# Minibinder against a UspA domain-containing protein from Pseudomonadota

The target was a UspA domain-containing protein, a member of the universal stress protein family, and the binder was a 76-residue minibinder. The binding effects described here are plausible, but they and the structures behind them were computed, not measured.

Target sequence: MSKLILVPVDGSEHSQKAIEFAADWAKTHDGKLHLLHVPEPMTGDEVLVMGGASLTLHATREELEEAGNAILAAAVDVAKSTGQEHVETSLVIGDPAHKIVAKADELNADMIVLGTRGLGEWKSLMLGSVSHKVMQLAHCSCVTVR

Starting design: EIKEVWAYVKKKFIKEFKKKFKGYPLLIIPFKDEDDDDDDDDDYGYLVVIYYDDNEEDEDKLNEILDFLIELNKRR

Backbone model:
């Protein structure tokens, strides 16, 4: 049975390292990759302005989807550059930790591969809040790559 | 260059995990940071840091560990 690896991606260098690790591991295990991007919706008050101005809330969602699709396209390119040809993608707006775990459950993923962070915000624990929550909440194996 | 992979091992599996990989280049740290207070015992576990270099032997050891973790998590 081929393995399914879920890789949450955010366009960062750490995300790229996670993709490369997962793609290389998948080759060894006849595996498939599923790349997931979870943009968070904008917080705060939004005002809808019709006519010649953009809809603040609607434009924010469309901007998140457009940017997220670009992030996923780049992530697919990274995965393919390592020789992985079995790559699927999802874009899901919401709370990253919950959506990552939900997608892993939905797909019956064998492993979640995370990058440590998009930016080096913390060094003492080497985990971001999303990675921390996912590692505790996931029902499958969860691995962080530096 | 020495690389790290961090894996989470639930409390209920750590004893078996330690036994299986005795002698491997591992660092095991309690994963008790910032807990949600209503977590059950399964939310307390261990962060396993696996050290490896870009060579066949170290990568084989890494793959053994990750394969075992996948099998552990299929149990329940």
């Amino acid at each position: 049975m081929s393995k399914l690896i879920l890789v949450p991606v955010d366009g960062s260098e750490h995300s790229q390292k996670a993709i490369e690790f997962a793609a290389d591991w998948a080759k060894t295990h006849d595996g498939k990759l599923h790349l997931l991007h979870v943009p968070e919706p904008m917080t705060g008050d939004e005002v809808l302005v019709m006519g010649g101005a953009s809809l603040t809330l609607h434009a924010t969602r469309e901007e998140l989807e457009e940017a997220g699709n670009a992030i996923l396209a780049a992530a697919v390119d990274v995965a393919k550059s390592t020789g992985q040809e079995h790559v699927e993608t999802s874009l899901v707006i919401g709370d990253p930790a919950h959506k990552i775990v939900a997608k892993a459950d939905e797909l019956n993923a064998d492993m979640i591969v995370l990058g440590t962070r998009g930016l080096g915000e913390w060094k003492s624990l080497m985990l971001g809040s999303v990675s921390h929550k996912v590692m505790q909440l996931a029902h499958c194996s969860c691995v962080t790559v530096r | 260059e020495i690389k790290e992979v961090w894996a989470y091992v639930k409390k209920k599996f750590i004893k078996e995990f330690k036994k299986k990989f005795k002698g491997y280049p591992l660092l095991i740290i309690p994963f008790k940071d910032e807990d949600d207070d209503d977590d059950d015992d399964d939310d307390y576990g261990y962060l396993v840091v696996i050290y490896y270099d870009d060579n066949e032997e170290d990568e084989d050891k890494l793959n053994e560990i990750l394969d075992f973790l996948i099998e552990l998590n299929k149990r329940r």

## The site

The starting design met the target with three strands and its second helix. On strand 1, the backbones of Trp6 and Tyr8 were hydrogen-bonded to the backbones of the target's Thr144 and Cys142. At the start of that strand, Glu4 formed a salt bridge with the target's Arg146, while Val5 lay against Phe21 and Val143.

Strands 2 and 3 covered a greasy patch of the target. Phe31 touched Leu127, His132, Met135 and Gln136, and Leu47 touched Met135.

Helix 2 ran past the target's Phe21, Trp25 and His29. Leu62, Leu66 and Ile70 supplied its nonpolar contacts, and Asn63 and Asp67 its hydrogen bonds to Trp25 and His29. Near the helix's end, Asn73 met Cys140 and Ser141, and Lys74 paired with Asp110.

Each variant below was compared with the working design, meaning the best design up to that point.

## D67I/I70H

This variant changed two helix 2 residues, Asp67 to Ile and Ile70 to His. The interaction between the target and the D67I/I70H variant was predicted to suffer badly, so the working design stayed as it was.

Asp67 had been hydrogen-bonded to the target's His29. Ile70 had rested on Trp25, and its backbone had been hydrogen-bonded to Ser141. The model could not place either new side chain reliably. One likely factor was polar His replacing greasy Ile beside Trp25, but the two mutations were never separated here.

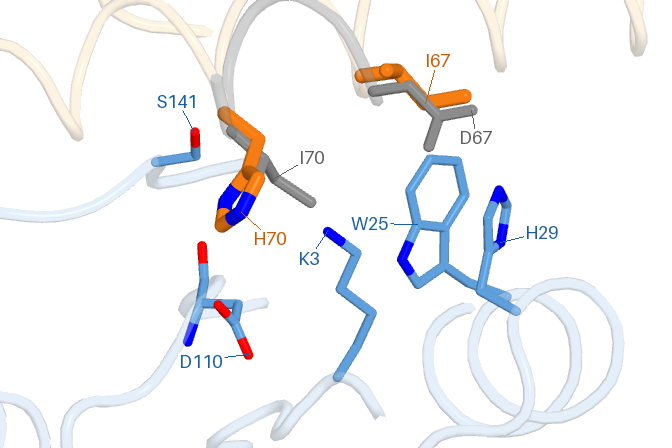
Close-up of D67I and I70H, with the old side chains in gray, the new ones in orange and the target's Lys3, Trp25, His29, Asp110 and Ser141 in blue. The close-ups each come from a single predicted structure, whose polar contacts are dashed; only those that persist from model to model count as bonds in the text.

## I70Y

Here Ile70 alone was changed, this time to Tyr. I70Y was predicted to yield a binder that gripped the target less firmly than the working design did, and it was not kept.

The position was the same one on helix 2, facing the target's Trp25 with its backbone bonded to Ser141. Tyr is aromatic, which can suit a Trp neighbor, but it is also much bulkier than Ile and carries a hydroxyl. The likeliest reading was that the space was too tight for it, though the model gave no dependable position for the new ring.

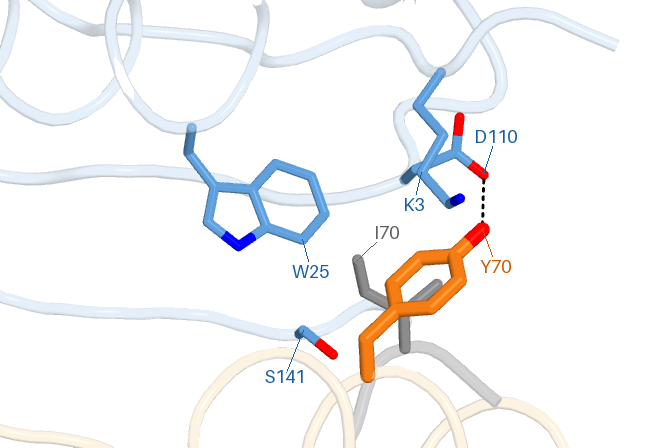
Close-up of I70Y beside the target's Lys3, Trp25, Asp110 and Ser141.

## L66F

Leu66, one turn earlier on helix 2, was changed to Phe. With the working design as the point of comparison, the predicted binding outcome for L66F was a loss, and Leu66 stayed.

Leu66 had sat against two aromatic residues of the target, Phe21 and Trp25. Phe kept the greasy character but added size, and its placement came out uncertain. The extra bulk was probably the problem, since polarity had hardly changed.

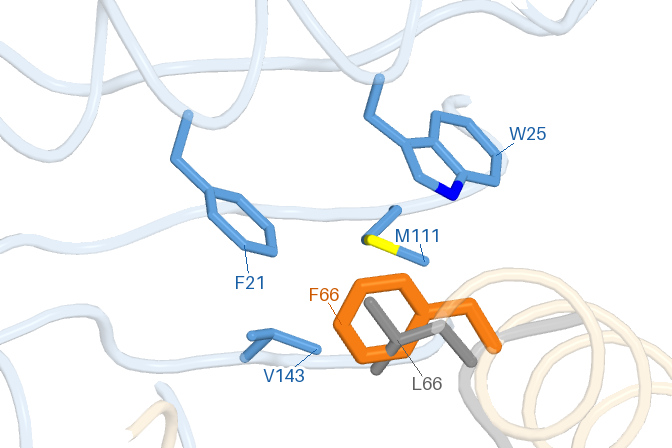
Close-up of L66F beside the target's Phe21, Trp25, Met111 and Val143.

## W6D

On strand 1, Trp6 was changed to Asp. The interaction between the target and the W6D variant was predicted to benefit, and the mutation was carried forward.

Trp6 had lain on the target's Leu125 and Met126 while its backbone paired with Thr144. Asp6 gave up that nonpolar contact but kept the backbone pairing. It also gained a further hydrogen bond to Thr144 and a salt bridge with Arg146. The opposite charges of Asp and Arg offered a plausible reason for the predicted gain. Elsewhere, Val5 now touched Val145 and Ile70 touched Asp110.

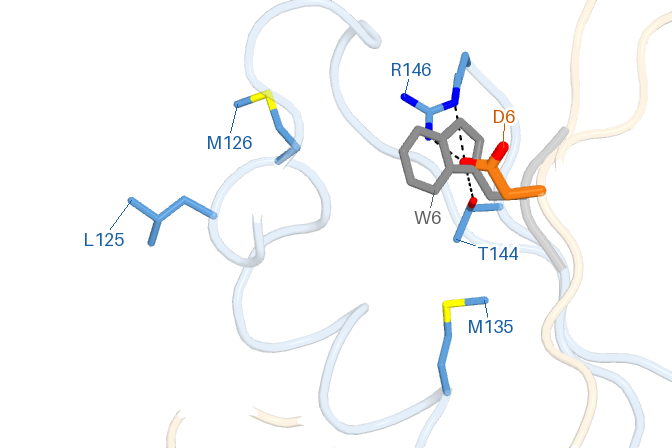
Close-up of W6D beside the target's Leu125, Met126, Met135, Thr144 and Arg146.

## K10F

Lys10, further along strand 1, was changed to Phe. K10F was predicted to yield a binder that gripped the target far less firmly than the working design, and Lys10 was retained.

Lys10 had only brushed the target's His139, at the rim of the interface. No trustworthy position emerged for Phe10. The small contact that was lost could not account for so large a predicted drop. Placing a greasy ring where a charged side chain had been may have contributed.

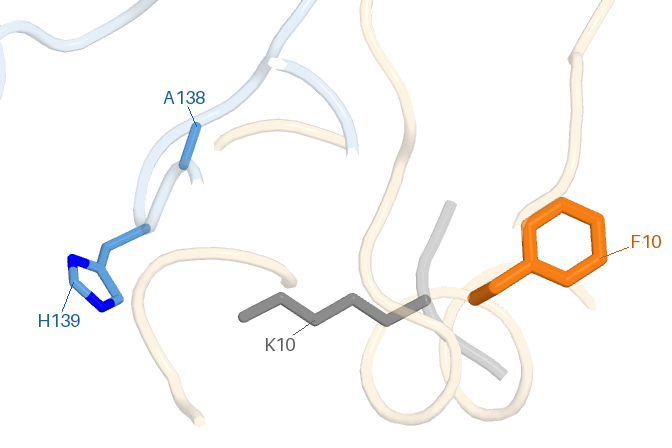
Close-up of K10F, the variant laid onto the earlier design's pose, beside the target's Ala138 and His139.

## N73H

Near the end of helix 2, Asn73 was changed to His. Set against the working design, the predicted binding outcome for N73H was a wash, and the mutation was not adopted.

Asn73 had touched the target's Cys140 and was hydrogen-bonded to Ser141. His73 kept the hydrogen bond but lost the contact with Cys140. Both side chains are polar, which fits the small difference.

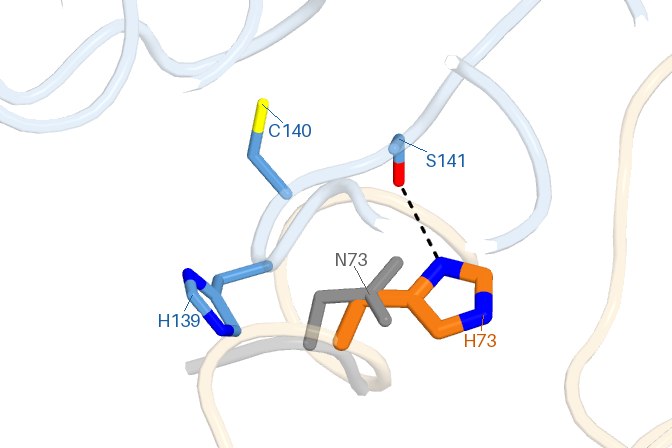
Close-up of N73H beside the target's His139, Cys140 and Ser141.

## L62H

Leu62, at the start of the helix 2 contact surface, was changed to His. The interaction between the target and the L62H variant was predicted to suffer severely, and Leu62 stayed.

Leu62 had rested on the target's Phe21, a purely nonpolar contact. His is more polar and a poorer match for that aromatic surface, which probably explained at least part of the predicted loss. The new side chain had no well-defined position in the model.

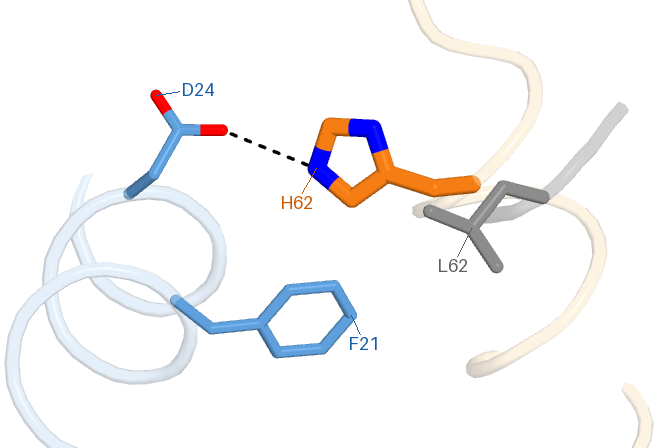
Close-up of L62H beside the target's Phe21 and Asp24.

## F31L

On strand 2, Phe31 was changed to Leu. F31L was predicted to yield a binder that gripped the target more firmly than the working design did, and Leu31 was carried forward.

Phe31 had covered the target's Leu127, His132, Met135 and Gln136, whereas Leu31 touched only Leu127 and His132. Asp33 also lost its contact with Gln136, and Lys74 lost its salt bridge with Asp110. On contacts alone, a decline might have been expected. The smaller side chain may have fitted better, but the modelled interface did not show why.

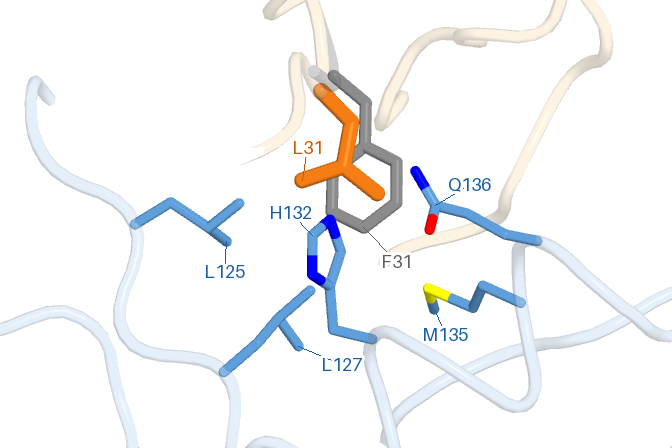
Close-up of F31L beside the target's Leu125, Leu127, His132, Met135 and Gln136.

## L47Y/K74M

Two separate sites changed together: Leu47 on strand 3 became Tyr, and Lys74 on helix 2 became Met. The predicted binding outcome for L47Y/K74M, relative to the working design, was a large loss, so neither mutation was kept.

Tyr47 still touched the target's Met135 and added Leu127. Lys74 had made only slight contact with Met1 and Asp110, and Met74 made no lasting contact at all. Leu66 and Ile70 both picked up Met111. These changes did not explain the size of the predicted loss, and nothing showed which mutation was responsible.

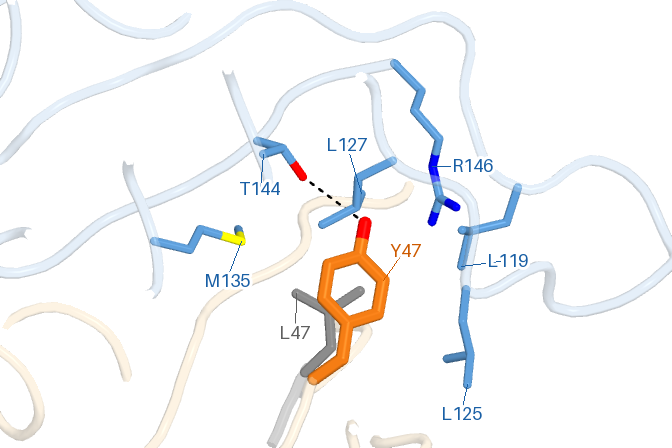
Close-up of L47Y beside the target's Leu119, Leu125, Leu127, Met135, Thr144 and Arg146.

## L66N

Leu66 was changed again, now to Asn. The interaction between the target and the L66N variant was predicted to suffer heavily, and Leu66 remained.

The surroundings were still the target's Phe21 and Trp25. Asn is close to Leu in size but polar, so it probably lost the nonpolar contact that this spot rewarded. Its placement was also uncertain. The predicted loss was larger than the one for L66F.

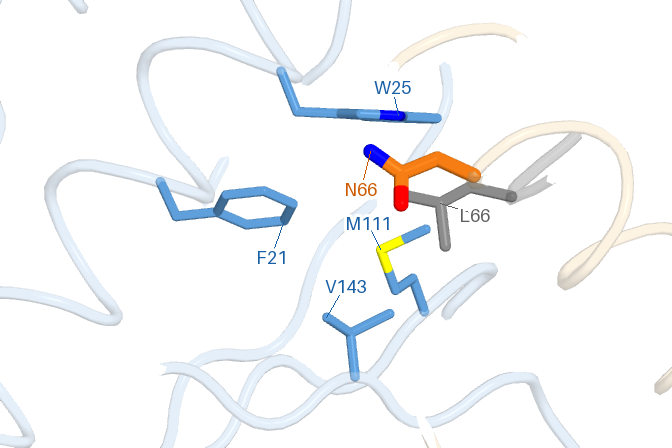
Close-up of L66N beside the target's Phe21, Trp25, Met111 and Val143.

## N73D

Asn73 was revisited, with Asp in its place. N73D was predicted to yield a binder with a firmer grip on the target than the working design had, and Asp73 was carried forward.

Asp73 kept the contact with the target's Cys140 and the hydrogen bond to Ser141, and it lay closer against Ser141 as well. Leu69 also touched Ser141, and the salt bridge between Lys74 and Asp110 reappeared. Asp is nearly the same size as Asn but negatively charged. These extra contacts may have helped, although the direct change at position 73 was small.

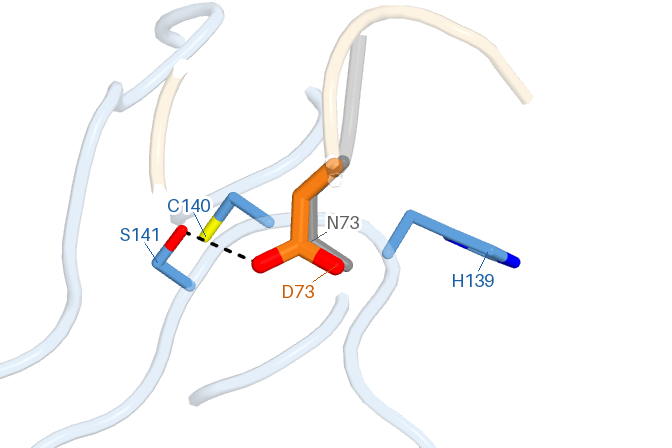
Close-up of N73D beside the target's His139, Cys140 and Ser141.

## Y8F/D67L

Tyr8 on strand 1 became Phe, and Asp67 on helix 2 became Leu. Judged against the working design, the predicted binding outcome for Y8F/D67L was a gain, and both mutations were carried forward.

Phe8 kept its backbone pairing with the target's Cys142 and its contact with Met135, and now touched Cys142 too. Leu67 gave up the hydrogen bond to His29 but lay against both His29 and Trp25. Both mutations made the binder greasier beside largely nonpolar neighbors, a plausible reason for the gain, though their shares could not be separated. Nearby, Tyr44 gained a hydrogen bond to His132 and a contact with Gln136, and Leu47 reached Leu127. Leu69 lost its contact with Ser141.

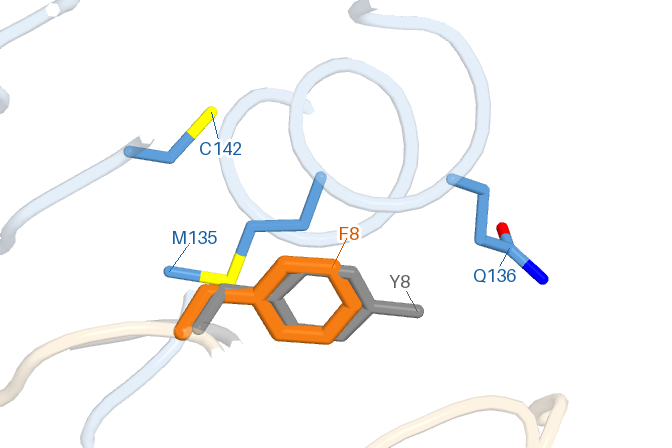
Close-up of Y8F beside the target's Met135, Gln136 and Cys142.

## E4R/L69I

Glu4 at the start of strand 1 became Arg, and Leu69 on helix 2 became Ile. The interaction between the target and the E4R/L69I variant was predicted to be more or less unaffected, and neither mutation was adopted.

Glu4 had formed a salt bridge with the target's Arg146. Arg4 put a like charge near Arg146 instead, yet still touched it and gained a backbone pairing with it. Ile69 kept the backbone hydrogen bond to Ser141. Asp6 lost a hydrogen bond to Thr144, and Ile70 lost its contacts with Lys3 and Asp110, while Val5 gained Val145 and Tyr44 gained Met135. These gains and losses may have roughly cancelled.

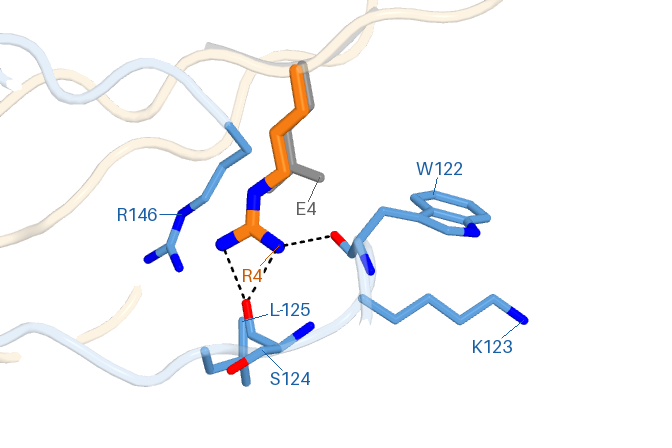
Close-up of E4R beside the target's Trp122, Lys123, Ser124, Leu125 and Arg146.

## N63D

Asn63, on the helix 2 face near Trp25, was changed to Asp. N63D was predicted to yield a binder that gripped the target about as firmly as the working design, and Asn63 stayed.

Asn63 had been hydrogen-bonded to the target's Trp25 and had touched His29. Asp63 was hydrogen-bonded to both. The two side chains are similar in size and both polar, in keeping with the small predicted effect.

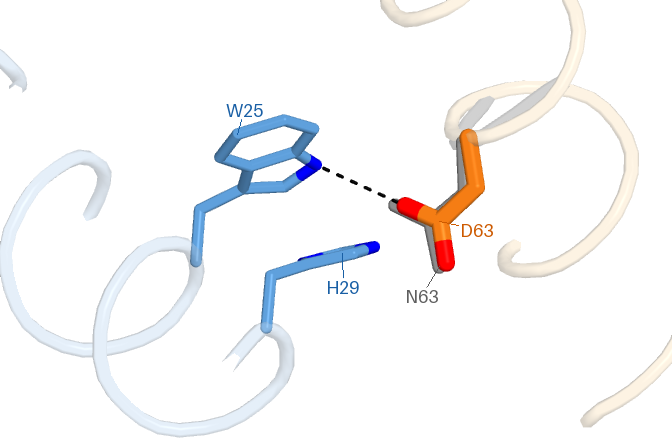
Close-up of N63D beside the target's Trp25 and His29.

## E4I/Y51R

Glu4 became Ile, and Tyr51 on strand 3 became Arg. The predicted binding outcome for E4I/Y51R, measured against the working design, was a gain, and both mutations were carried forward.

Ile4 gave up the salt bridge with the target's Arg146 but still touched that residue and gained a backbone pairing with it. Tyr51 had been hydrogen-bonded to Lys123, whereas Arg51 formed a salt bridge with Glu121. That new pairing of opposite charges may have helped, but the two mutations were not tested apart.

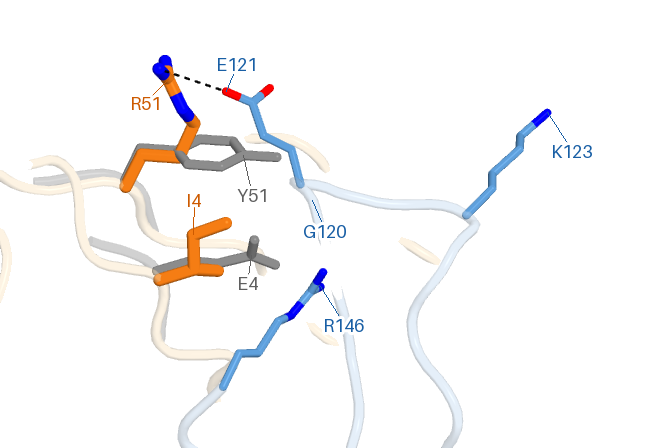
Close-up of E4I and Y51R beside the target's Gly120, Glu121, Lys123 and Arg146.

## D6T

Asp6, by then part of the working design, was changed to Thr. The interaction between the target and the D6T variant was predicted to suffer, and Asp6 was retained.

Asp6 had touched the target's Leu125, made two kinds of hydrogen bond with Thr144 and formed a salt bridge with Arg146. Thr6 kept only the backbone pairing with Thr144. Ile4 also lost its contacts with Arg146, and Phe8 its contact with Cys142, while Ile70 gained Met111. Thr is uncharged and could not replace the salt bridge, a likely contributor to the predicted loss.

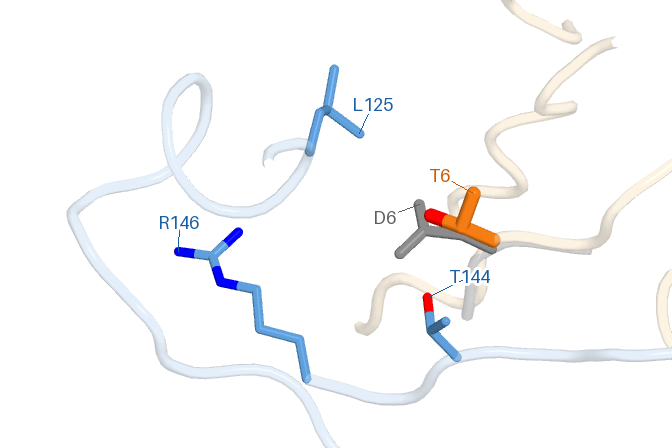
Close-up of D6T beside the target's Leu125, Thr144 and Arg146.

## The final design

The best design was the E4I/Y51R variant, which also carried W6D, F31L, N73D and Y8F/D67L. It was predicted to bind far better than the starting design, and its modelled interface was confident.

Final design: EIKIVDAFVKKKFIKEFKKKFKGYPLLIIPLKDEDDDDDDDDDYGYLVVIRYDDNEEDEDKLNEILLFLIELDKRR

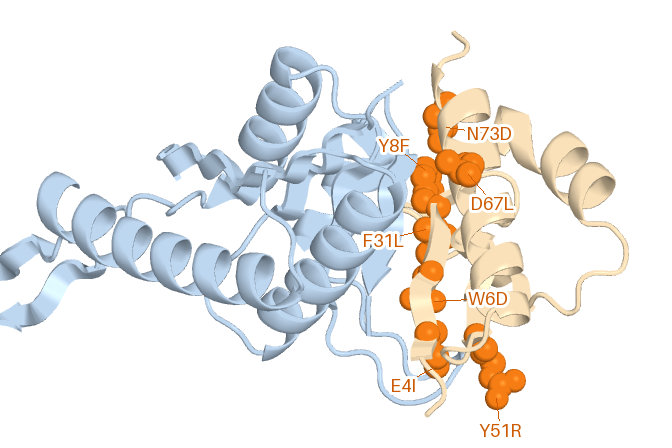
The whole final complex, with the target in pale blue, the binder in pale orange and the side chains that differ from the start as orange spheres.

## What this target wanted from a binder

The predictions favored a greasy helix 2 face against the target's Phe21 and Trp25. Leu suited positions 62 and 66, and Ile suited position 70. Polar His or Asn was to be avoided there, as were the larger rings tried at 66 and 70. Leu67 appeared in a successful pair, but its own share remained unknown.

On strand 1, the clearest preference was for an acid at position 6, near Arg146: Asp was predicted to be better than both Trp and Thr. Position 4 did not seem to need an acid as well, though both replacements there were tested alongside other mutations. Phe8 was favored only as part of a pair, and Phe at position 10 was best avoided.

Leu at position 31 was favored over Phe, despite making fewer contacts. At the end of helix 2, position 73 tolerated polar side chains, with Asp preferred, and Asn or Asp served about equally at position 63. Arg51, facing Glu121, was promising but untested on its own. The combined change of Leu47 to Tyr and Lys74 to Met was one to avoid, with the blame between them unresolved.